# Mutations in a minibinder against a CinA C-terminal domain-containing protein

The target is a CinA C-terminal domain-containing protein.

Target sequence: MVERLGDDYFGRDGETLERVVGRMLAQRSLMVSVAESCTGGLVGHRITSIPGSSAYFERGVMVYTNRAKHELLGVPEEVLRAHGAVSGQCAEAMVRGVCRLGGSACGLAVTGIAGPDGGTPTKPVGTVWVGVAVNSQAAAHHFLFDGDRAAVKWQSAQAALDLLRRALLASR

Starting minibinder: QLDNYPIFEKDGDYVLLLAKVNDDPDVIRVKQFKISKKDPEKIEEAEKYLDDEQKEILDELLEKLQ

Predicted structure:
Amino acid sequence: MVERLGDDYFGRDGETLERVVGRMLAQRSLMVSVAESCTGGLVGHRITSIPGSSAYFERGVMVYTNRAKHELLGVPEEVLRAHGAVSGQCAEAMVRGVCRLGGSACGLAVTGIAGPDGGTPTKPVGTVWVGVAVNSQAAAHHFLFDGDRAAVKWQSAQAALDLLRRALLASR
Amino acid sequence: QLDNYPIFEKDGDYVLLLAKVNDDPDVIRVKQFKISKKDPEKIEEAEKYLDDEQKEILDELLEKLQ
């Protein structure tokens, strides 16, 4: 019988998600780079709250405008024009870009609408896309979070770190 | 991926839970619960989105709070 420890139940020992992810990265000698828009640096802040995180955290970049996403991370202008910054296409391009920029096997990207303004009928406030990459395998995930601006930002960071944890488990 | 598996985290005297609350395969709608041992209504509400193994994890985490 195969025990499913850690796949679905990370919080069993009461550890924070950033500690669990950091240990997994360190044990495999993997580096992560992070691209943040709506989270404003919260993902990088949480990662660096763990002492010794420089062993697995390569860089975090904050790209708050379309021009910054294009110029720094290489998000194609066509993606931004056709799909917008809050899109799976943009999140995937951001995560691939930050991995290339950092030379890191792992990446996270977060782009979304934290509010209270900026929503549309098709992309309401709370719409967030998270890109995750492990060893050249990138995917983007579409979330809709409830709550105010601070709650959307916090939930986005939590979901991003959990997606990286799950991707690391799947790639083992 | 939150679509079938909630996120649990201890936060002082509470367990923070992010759970998927919709059936849409393409969009993950998330609700956050802040749960303590002293609020059985909040526990019951959160458990609507958990399977039996996840309920056991929640119980275990709540026991570790004190």

All structures here are modelled, and every effect on binding is a computational judgement of the predicted interface, not a measurement.

## Phe8Leu + Ile28Ala + Arg29Ile

This candidate is strongly disfavored by the calculation. In the binder's third strand, Ala28 keeps the backbone hydrogen bonds to target His142 and Leu144 and still meets Phe143, while Ile29 lies against target Leu144 as arginine did. In the first strand, Leu8 loses a faint contact with target Phe10. Smaller side chains at 8 and 28 may bury less surface, but the contacts change too little to explain the drop.

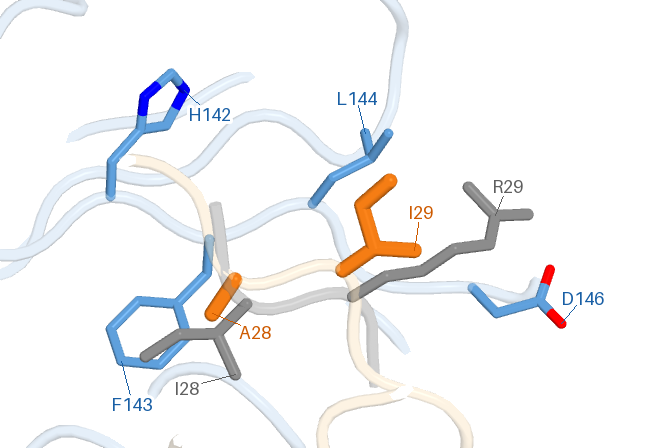
Ile28Ala and Arg29Ile near target His142, Phe143, Leu144 and Asp146, with old side chains gray, new ones orange and target residues blue. These views use one predicted model apiece and draw its polar contacts as dashes; a bond that most other predictions lack is treated as absent in the text.

## Asp26His + Val27His + Leu61Ile

Predicted binding is greatly reduced. In the binder loop before the third strand, His27 adds a hydrogen bond to target His142, which His26 only grazes, as aspartate did. Ile61, in the second helix, gains contact with target Tyr9. These added contacts do not account for the loss.

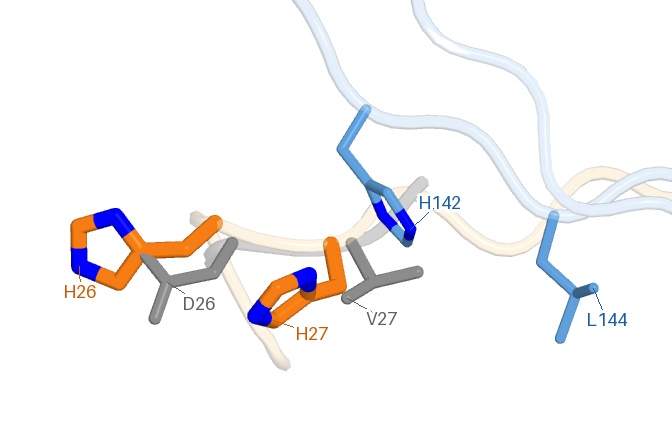
Val27His and Asp26His beside target His142 and Leu144.

## Pro6Ser + Leu16Arg + Gln32Glu

The calculation favors this candidate, which becomes the parent. Pro6, in the binder's first strand, only brushed target Asp8 and Arg166; serine hydrogen-bonds to Asp8 and, through its backbone, to Arg166. Binder Arg16 retains leucine's contact with target Trp154, Glu32 remains marginal, and the salt bridge from binder Lys64 to target Asp13 disappears. Freeing the strand of proline is a plausible benefit, though it is not tested alone.

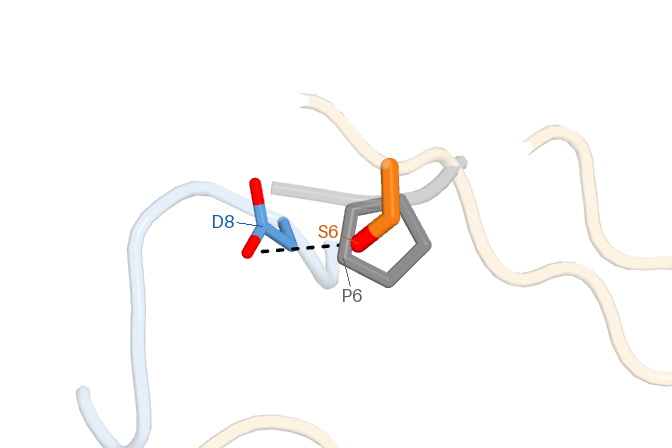
Pro6Ser next to target Asp8.

## Ile28Pro

This mutation is predicted to weaken binding. Binder Ile28 pairs its backbone with target His142 and Leu144 and rests against Phe143. Proline, which has no amide hydrogen to donate, keeps only the Leu144 bond, and binder Tyr5 also leaves target Phe143. A new backbone bond from binder Val30 to target Asp146 apparently cannot compensate.

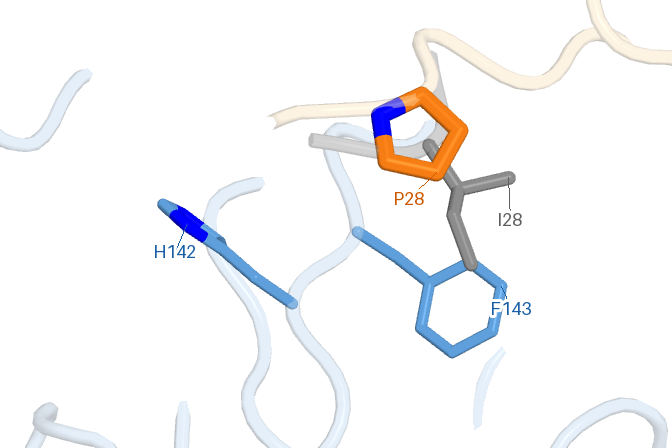
Ile28Pro with target His142 and Phe143.

## Ile28Thr + Gln54Glu

Predicted binding is essentially unchanged, so the parent stays. Threonine, branched like isoleucine and well suited to strands, preserves the backbone pairing and the contact with target Phe143. In the binder's second helix, Glu54 trades glutamine's hydrogen bond to target Asp8 for a close approach of like charges, with no evident net cost.

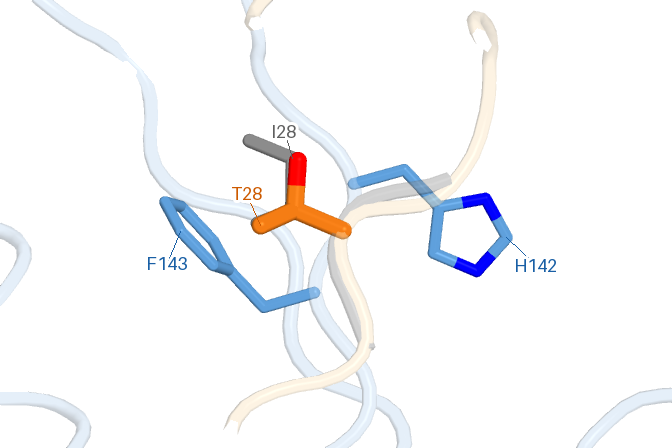
Ile28Thr against target His142 and Phe143.

## Ser6Asn

The calculation finds little difference, and serine is kept. Binder Asn6 retains the backbone hydrogen bond to target Arg166 but loses the bond to target Asp8, suggesting that the latter matters little in this parent.

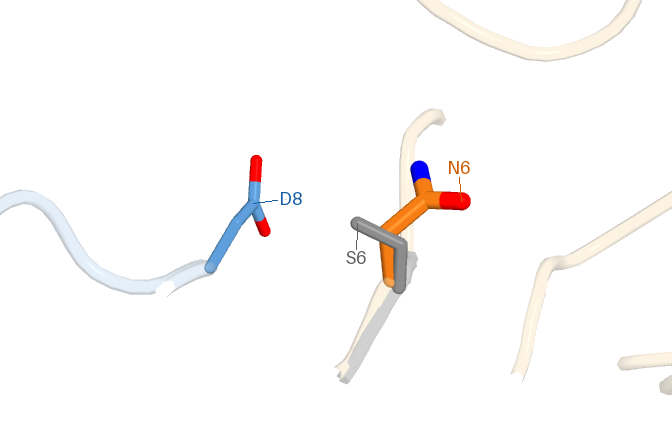
Ser6Asn near target Asp8.

## Lys31Arg

Predicted binding stays about level, and the mutation is not carried forward. Lys31, in the binder's third strand, has no lasting target contact, whereas arginine forms a salt bridge with target Asp146. Pairing with this loop residue may barely repay the cost of displacing water from both charges.

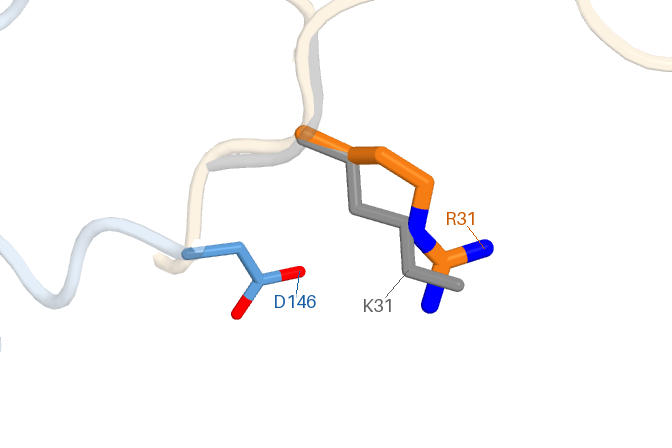
Lys31Arg with target Asp146.

## Tyr5Met + Arg16Tyr + Leu18Ser

This combination is disfavored by the calculation. Tyr5, in the binder's first strand, touches target Phe143 and Arg166 and hydrogen-bonds to Asp162; methionine keeps only Phe143. In the second strand, Tyr16 loses target Trp154, and Ser18 gives up leucine's contacts with target Trp154, Gln155 and Gln158. All three loosen contact with the target's helix, so none can be singled out.

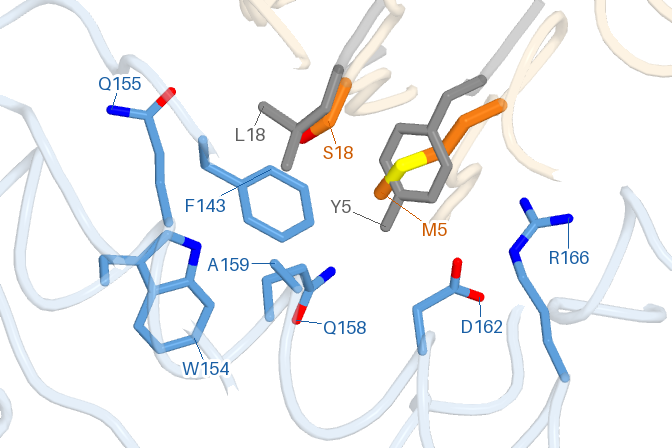
Tyr5Met and Leu18Ser among target Phe143, Trp154, Gln155, Gln158, Asp162 and Arg166.

## Leu18Arg + Glu56Trp

Predicted binding falls sharply. Binder Arg18 only skims target Trp154 and Gln155, and position 56, in the second helix, stays clear of the target. Binder Tyr5 loses its hydrogen bond to target Asp162, while binder Ile7 and Arg16 leave target Gln158 and Trp154, respectively. A long, charged side chain at 18 may fit poorly against the helix, although Trp56 could also contribute.

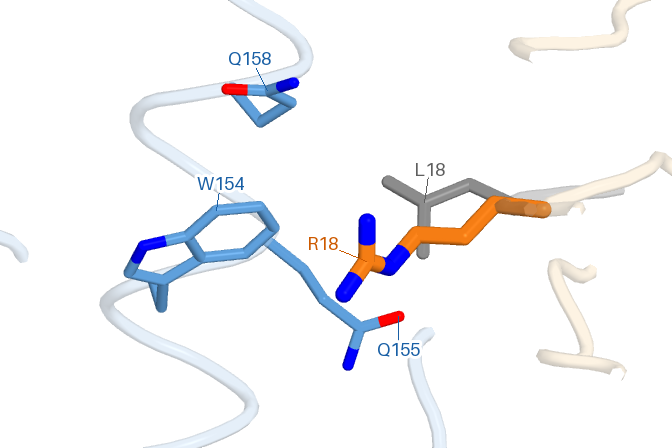
Leu18Arg facing target Trp154, Gln155 and Gln158.

## Tyr5Gln

On its own, this mutation is predicted to weaken binding. Glutamine loses tyrosine's contact with target Phe143 and its hydrogen bond to Asp162, and merely brushes target Asp8 and Arg166. Binder Ile7 also slips off target Gln158. The broad aromatic ring probably fills the space between the target's strand and helix better than a flexible polar chain.

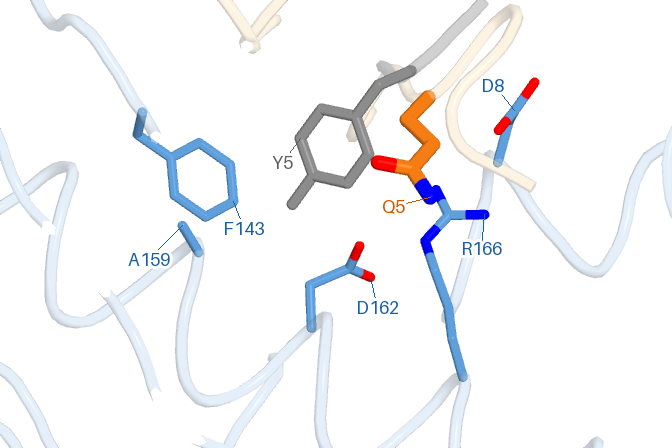
Tyr5Gln with target Asp8, Phe143, Ala159, Asp162 and Arg166.

## Arg16Leu + Glu53Trp

The calculation treats this candidate much like the parent, which is retained. Restoring leucine at binder position 16 drops the contact with target Trp154. In the second helix, where Glu53 touched target Leu5, tryptophan lies against target Arg4 and Leu5 and hydrogen-bonds to their backbone. Either both changes matter little or they offset each other.

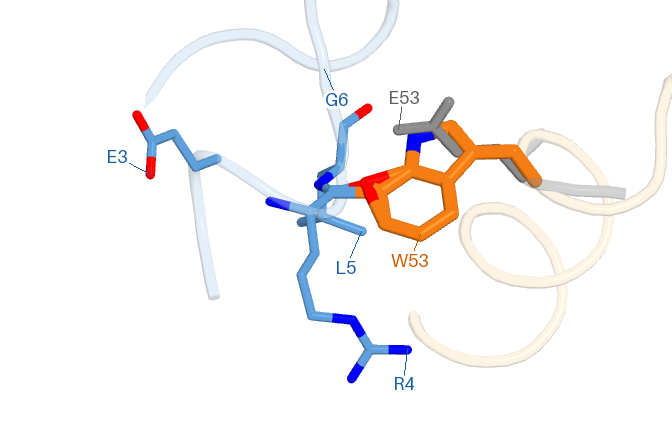
Glu53Trp alongside target Glu3, Arg4, Leu5 and Gly6.

## Glu9Leu + Val30Glu

This pair is heavily disfavored, and the calculation cannot place the binder with confidence. In the parent, binder Glu9 contacts target Phe10 and hydrogen-bonds to Gln158, while binder Val30 pairs with the backbone of target Leu144 and sits against Phe145. Leucine cannot make that side-chain hydrogen bond, and glutamate would bring charge to an aromatic surface. Either could be responsible.

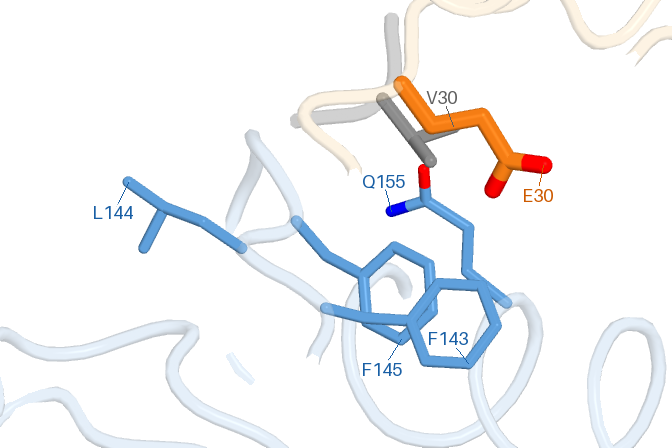
Val30Glu near target Phe143, Leu144, Phe145 and Gln155.

## Leu18Asn

Predicted binding is improved, and this candidate becomes the parent. Binder Asn18 gives up leucine's contacts with target Trp154 and Gln158 and touches Gln155 only lightly. Elsewhere, binder Leu2, Asn4 and Tyr5 gain target Arg166, Asp8 and Ala159, respectively, while Tyr5 loses its bond to Asp162 and both Tyr5 and Ser6 release Arg166. The benefit may come from this resettling of the binder's N-terminal segment. Small size is no guarantee, since serine at 18 was part of a disfavored candidate.

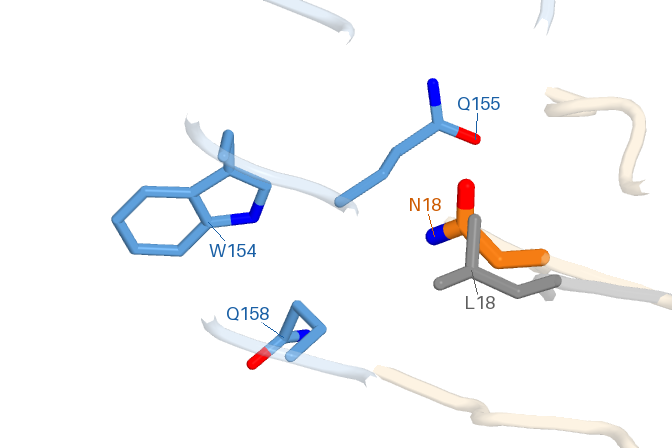
Leu18Asn opposite target Trp154, Gln155 and Gln158.

## Leu2Ile + Gln54Glu

These mutations are predicted to strengthen binding, and both are carried forward. Ile2, in the binder's N-terminal loop, meets target His141, Leu163 and Arg166 just as leucine did. Glu54 rests against target Tyr9, where this parent's glutamine had no stable contact. Binder Ser6 now pairs backbone to backbone with target Asp8, and binder Asn4 gains a backbone bond to target Arg166. Closer pairing may explain the gain, but neither mutation is isolated.

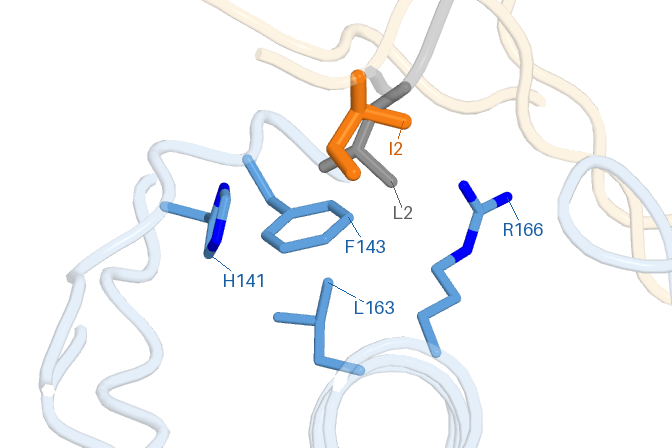
Leu2Ile among target His141, Phe143, Leu163 and Arg166.

## Gln1Met + Tyr5Val

Predicted binding is much reduced. Binder Met1 loses only a glancing contact with target His141, but Val5 abandons target Phe143, Ala159 and Asp162 and just grazes Arg166. Binder Val30 also loses its backbone bond to target Asp146. Given the result for Tyr5Gln, removing the ring is the likelier cause.

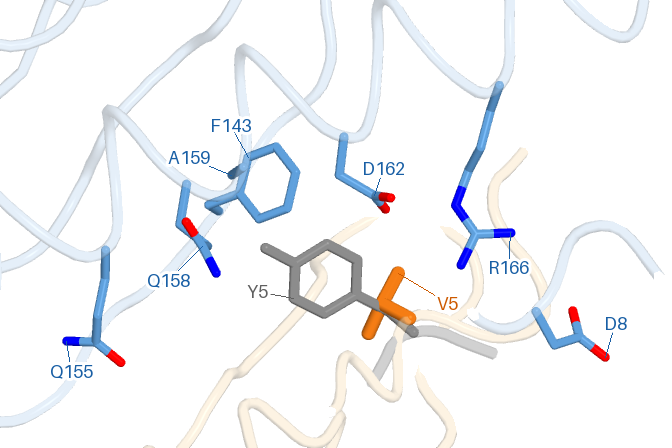
Tyr5Val with target Phe143, Ala159, Asp162, Arg166 and neighboring residues.

## Ser6Asp + Glu60Ala

The calculation strongly disfavors this pair. Binder Ser6 makes backbone hydrogen bonds with target Asp8 and Phe10; aspartate loses both, and binder Phe8 also comes away from target Phe10 and Gly11. In the second helix, Ala60 removes a salt bridge to target Arg12. Repulsion from target Asp8 and loss of the charge pair could each loosen this loop.

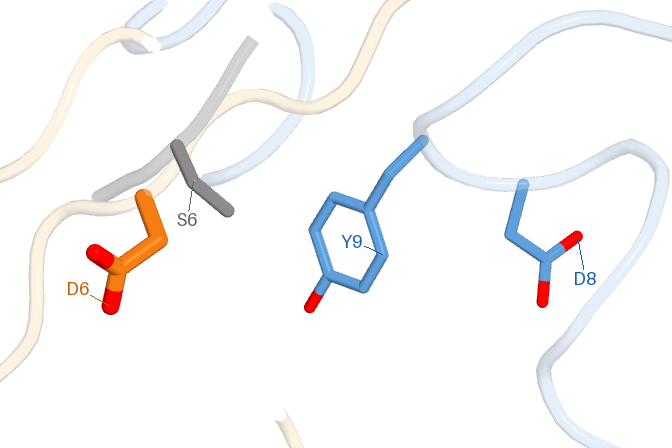
Ser6Asp beside target Asp8 and Tyr9.

## Ile2Asp + Ile7Leu + Glu54Ser

This candidate is predicted to bind far more weakly, and its pose shifts. Binder Asp2 leaves target His141, Leu163 and Arg166, a patch that presumably prefers a nonpolar partner. Leu7, in the first strand, keeps target Asp162 but exchanges Leu17 and Gln158 for Phe10. Binder Ser54 loses target Tyr9. With three sites disturbed, the cost cannot be apportioned.

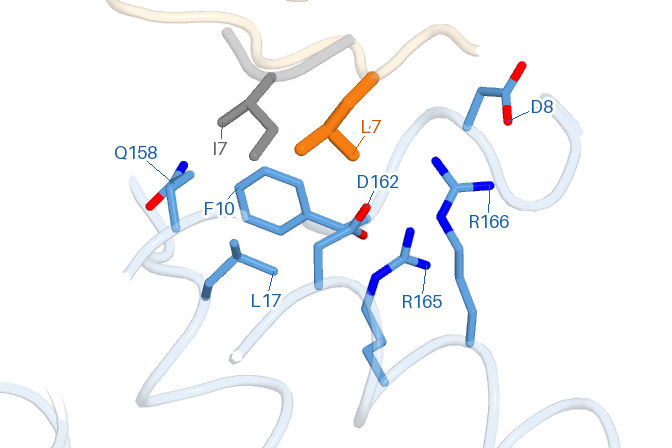
Ile7Leu surrounded by target Phe10, Leu17, Gln158, Asp162 and nearby residues.

## Phe8Arg

This single mutation greatly reduces predicted binding. Binder Phe8 pairs with the backbone of target Phe10 and lies against Gly11; arginine does neither and makes only fleeting contact with target Trp154. Binder Ser6 loses its backbone bonds to target Asp8 and Phe10 too. The ring probably helps hold the target loop along the first strand.

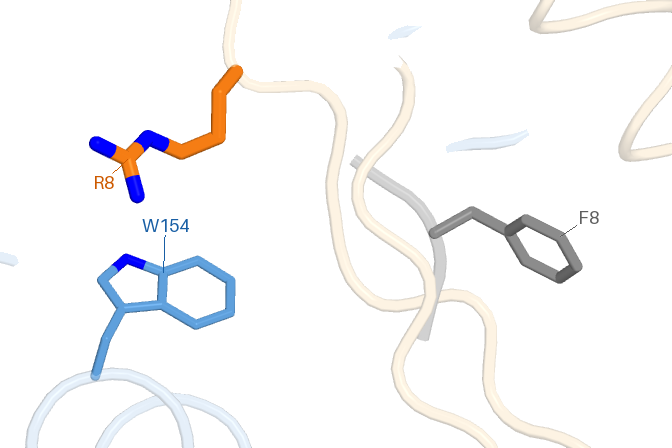
Phe8Arg with target Trp154, the old binder overlaid on the new pose.

## The resulting design

The best design carries Leu2Ile + Pro6Ser + Leu16Arg + Leu18Asn + Gln32Glu + Gln54Glu. Its predicted binding is far better than the starting design's, and its interface is modelled with confidence.

Final sequence: QIDNYSIFEKDGDYVRLNAKVNDDPDVIRVKEFKISKKDPEKIEEAEKYLDDEEKEILDELLEKLQ

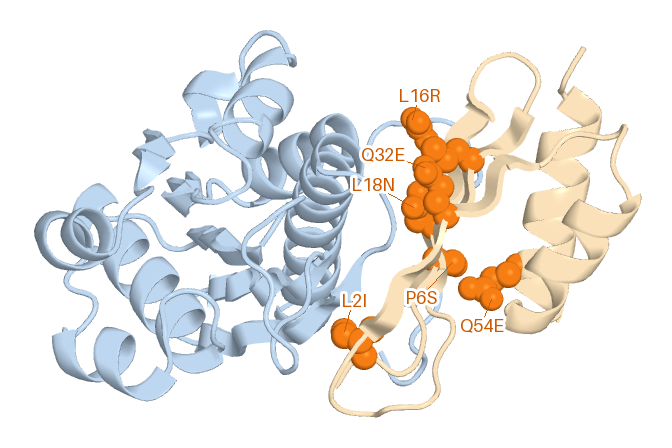
The whole complex, with the target pale blue, the binder pale orange and side chains that differ from the start as orange spheres.

## What this target wants

The predictions favor backbone pairing at two sites: binder positions 28 and 30 with the target strand from His142 to Asp146, and binder positions 6 and 8 with target Asp8 and Phe10. Position 28 appears to accept isoleucine or threonine, and position 6 serine or, in an earlier parent, asparagine.

The clearest side-chain preferences are aromatic: binder Tyr5 against target Phe143, Ala159 and Asp162, and binder Phe8 against target Gly11. Asparagine is favored over leucine at binder position 18. Evidence from combined mutations also supports nonpolar residues at binder positions 2, 7 and 30, binder Glu9 facing target Gln158, and binder Glu54 and Glu60 beside target Tyr9 and Arg12.

The calculation argues against proline at binder position 28, glutamine at 5 and arginine at 8. Less certainly, it disfavors other nonaromatic residues at 5, arginine at 18 and acidic residues at 2, 6 and 30. An extra salt bridge or hydrogen bond at the margin does not by itself promise better predicted binding.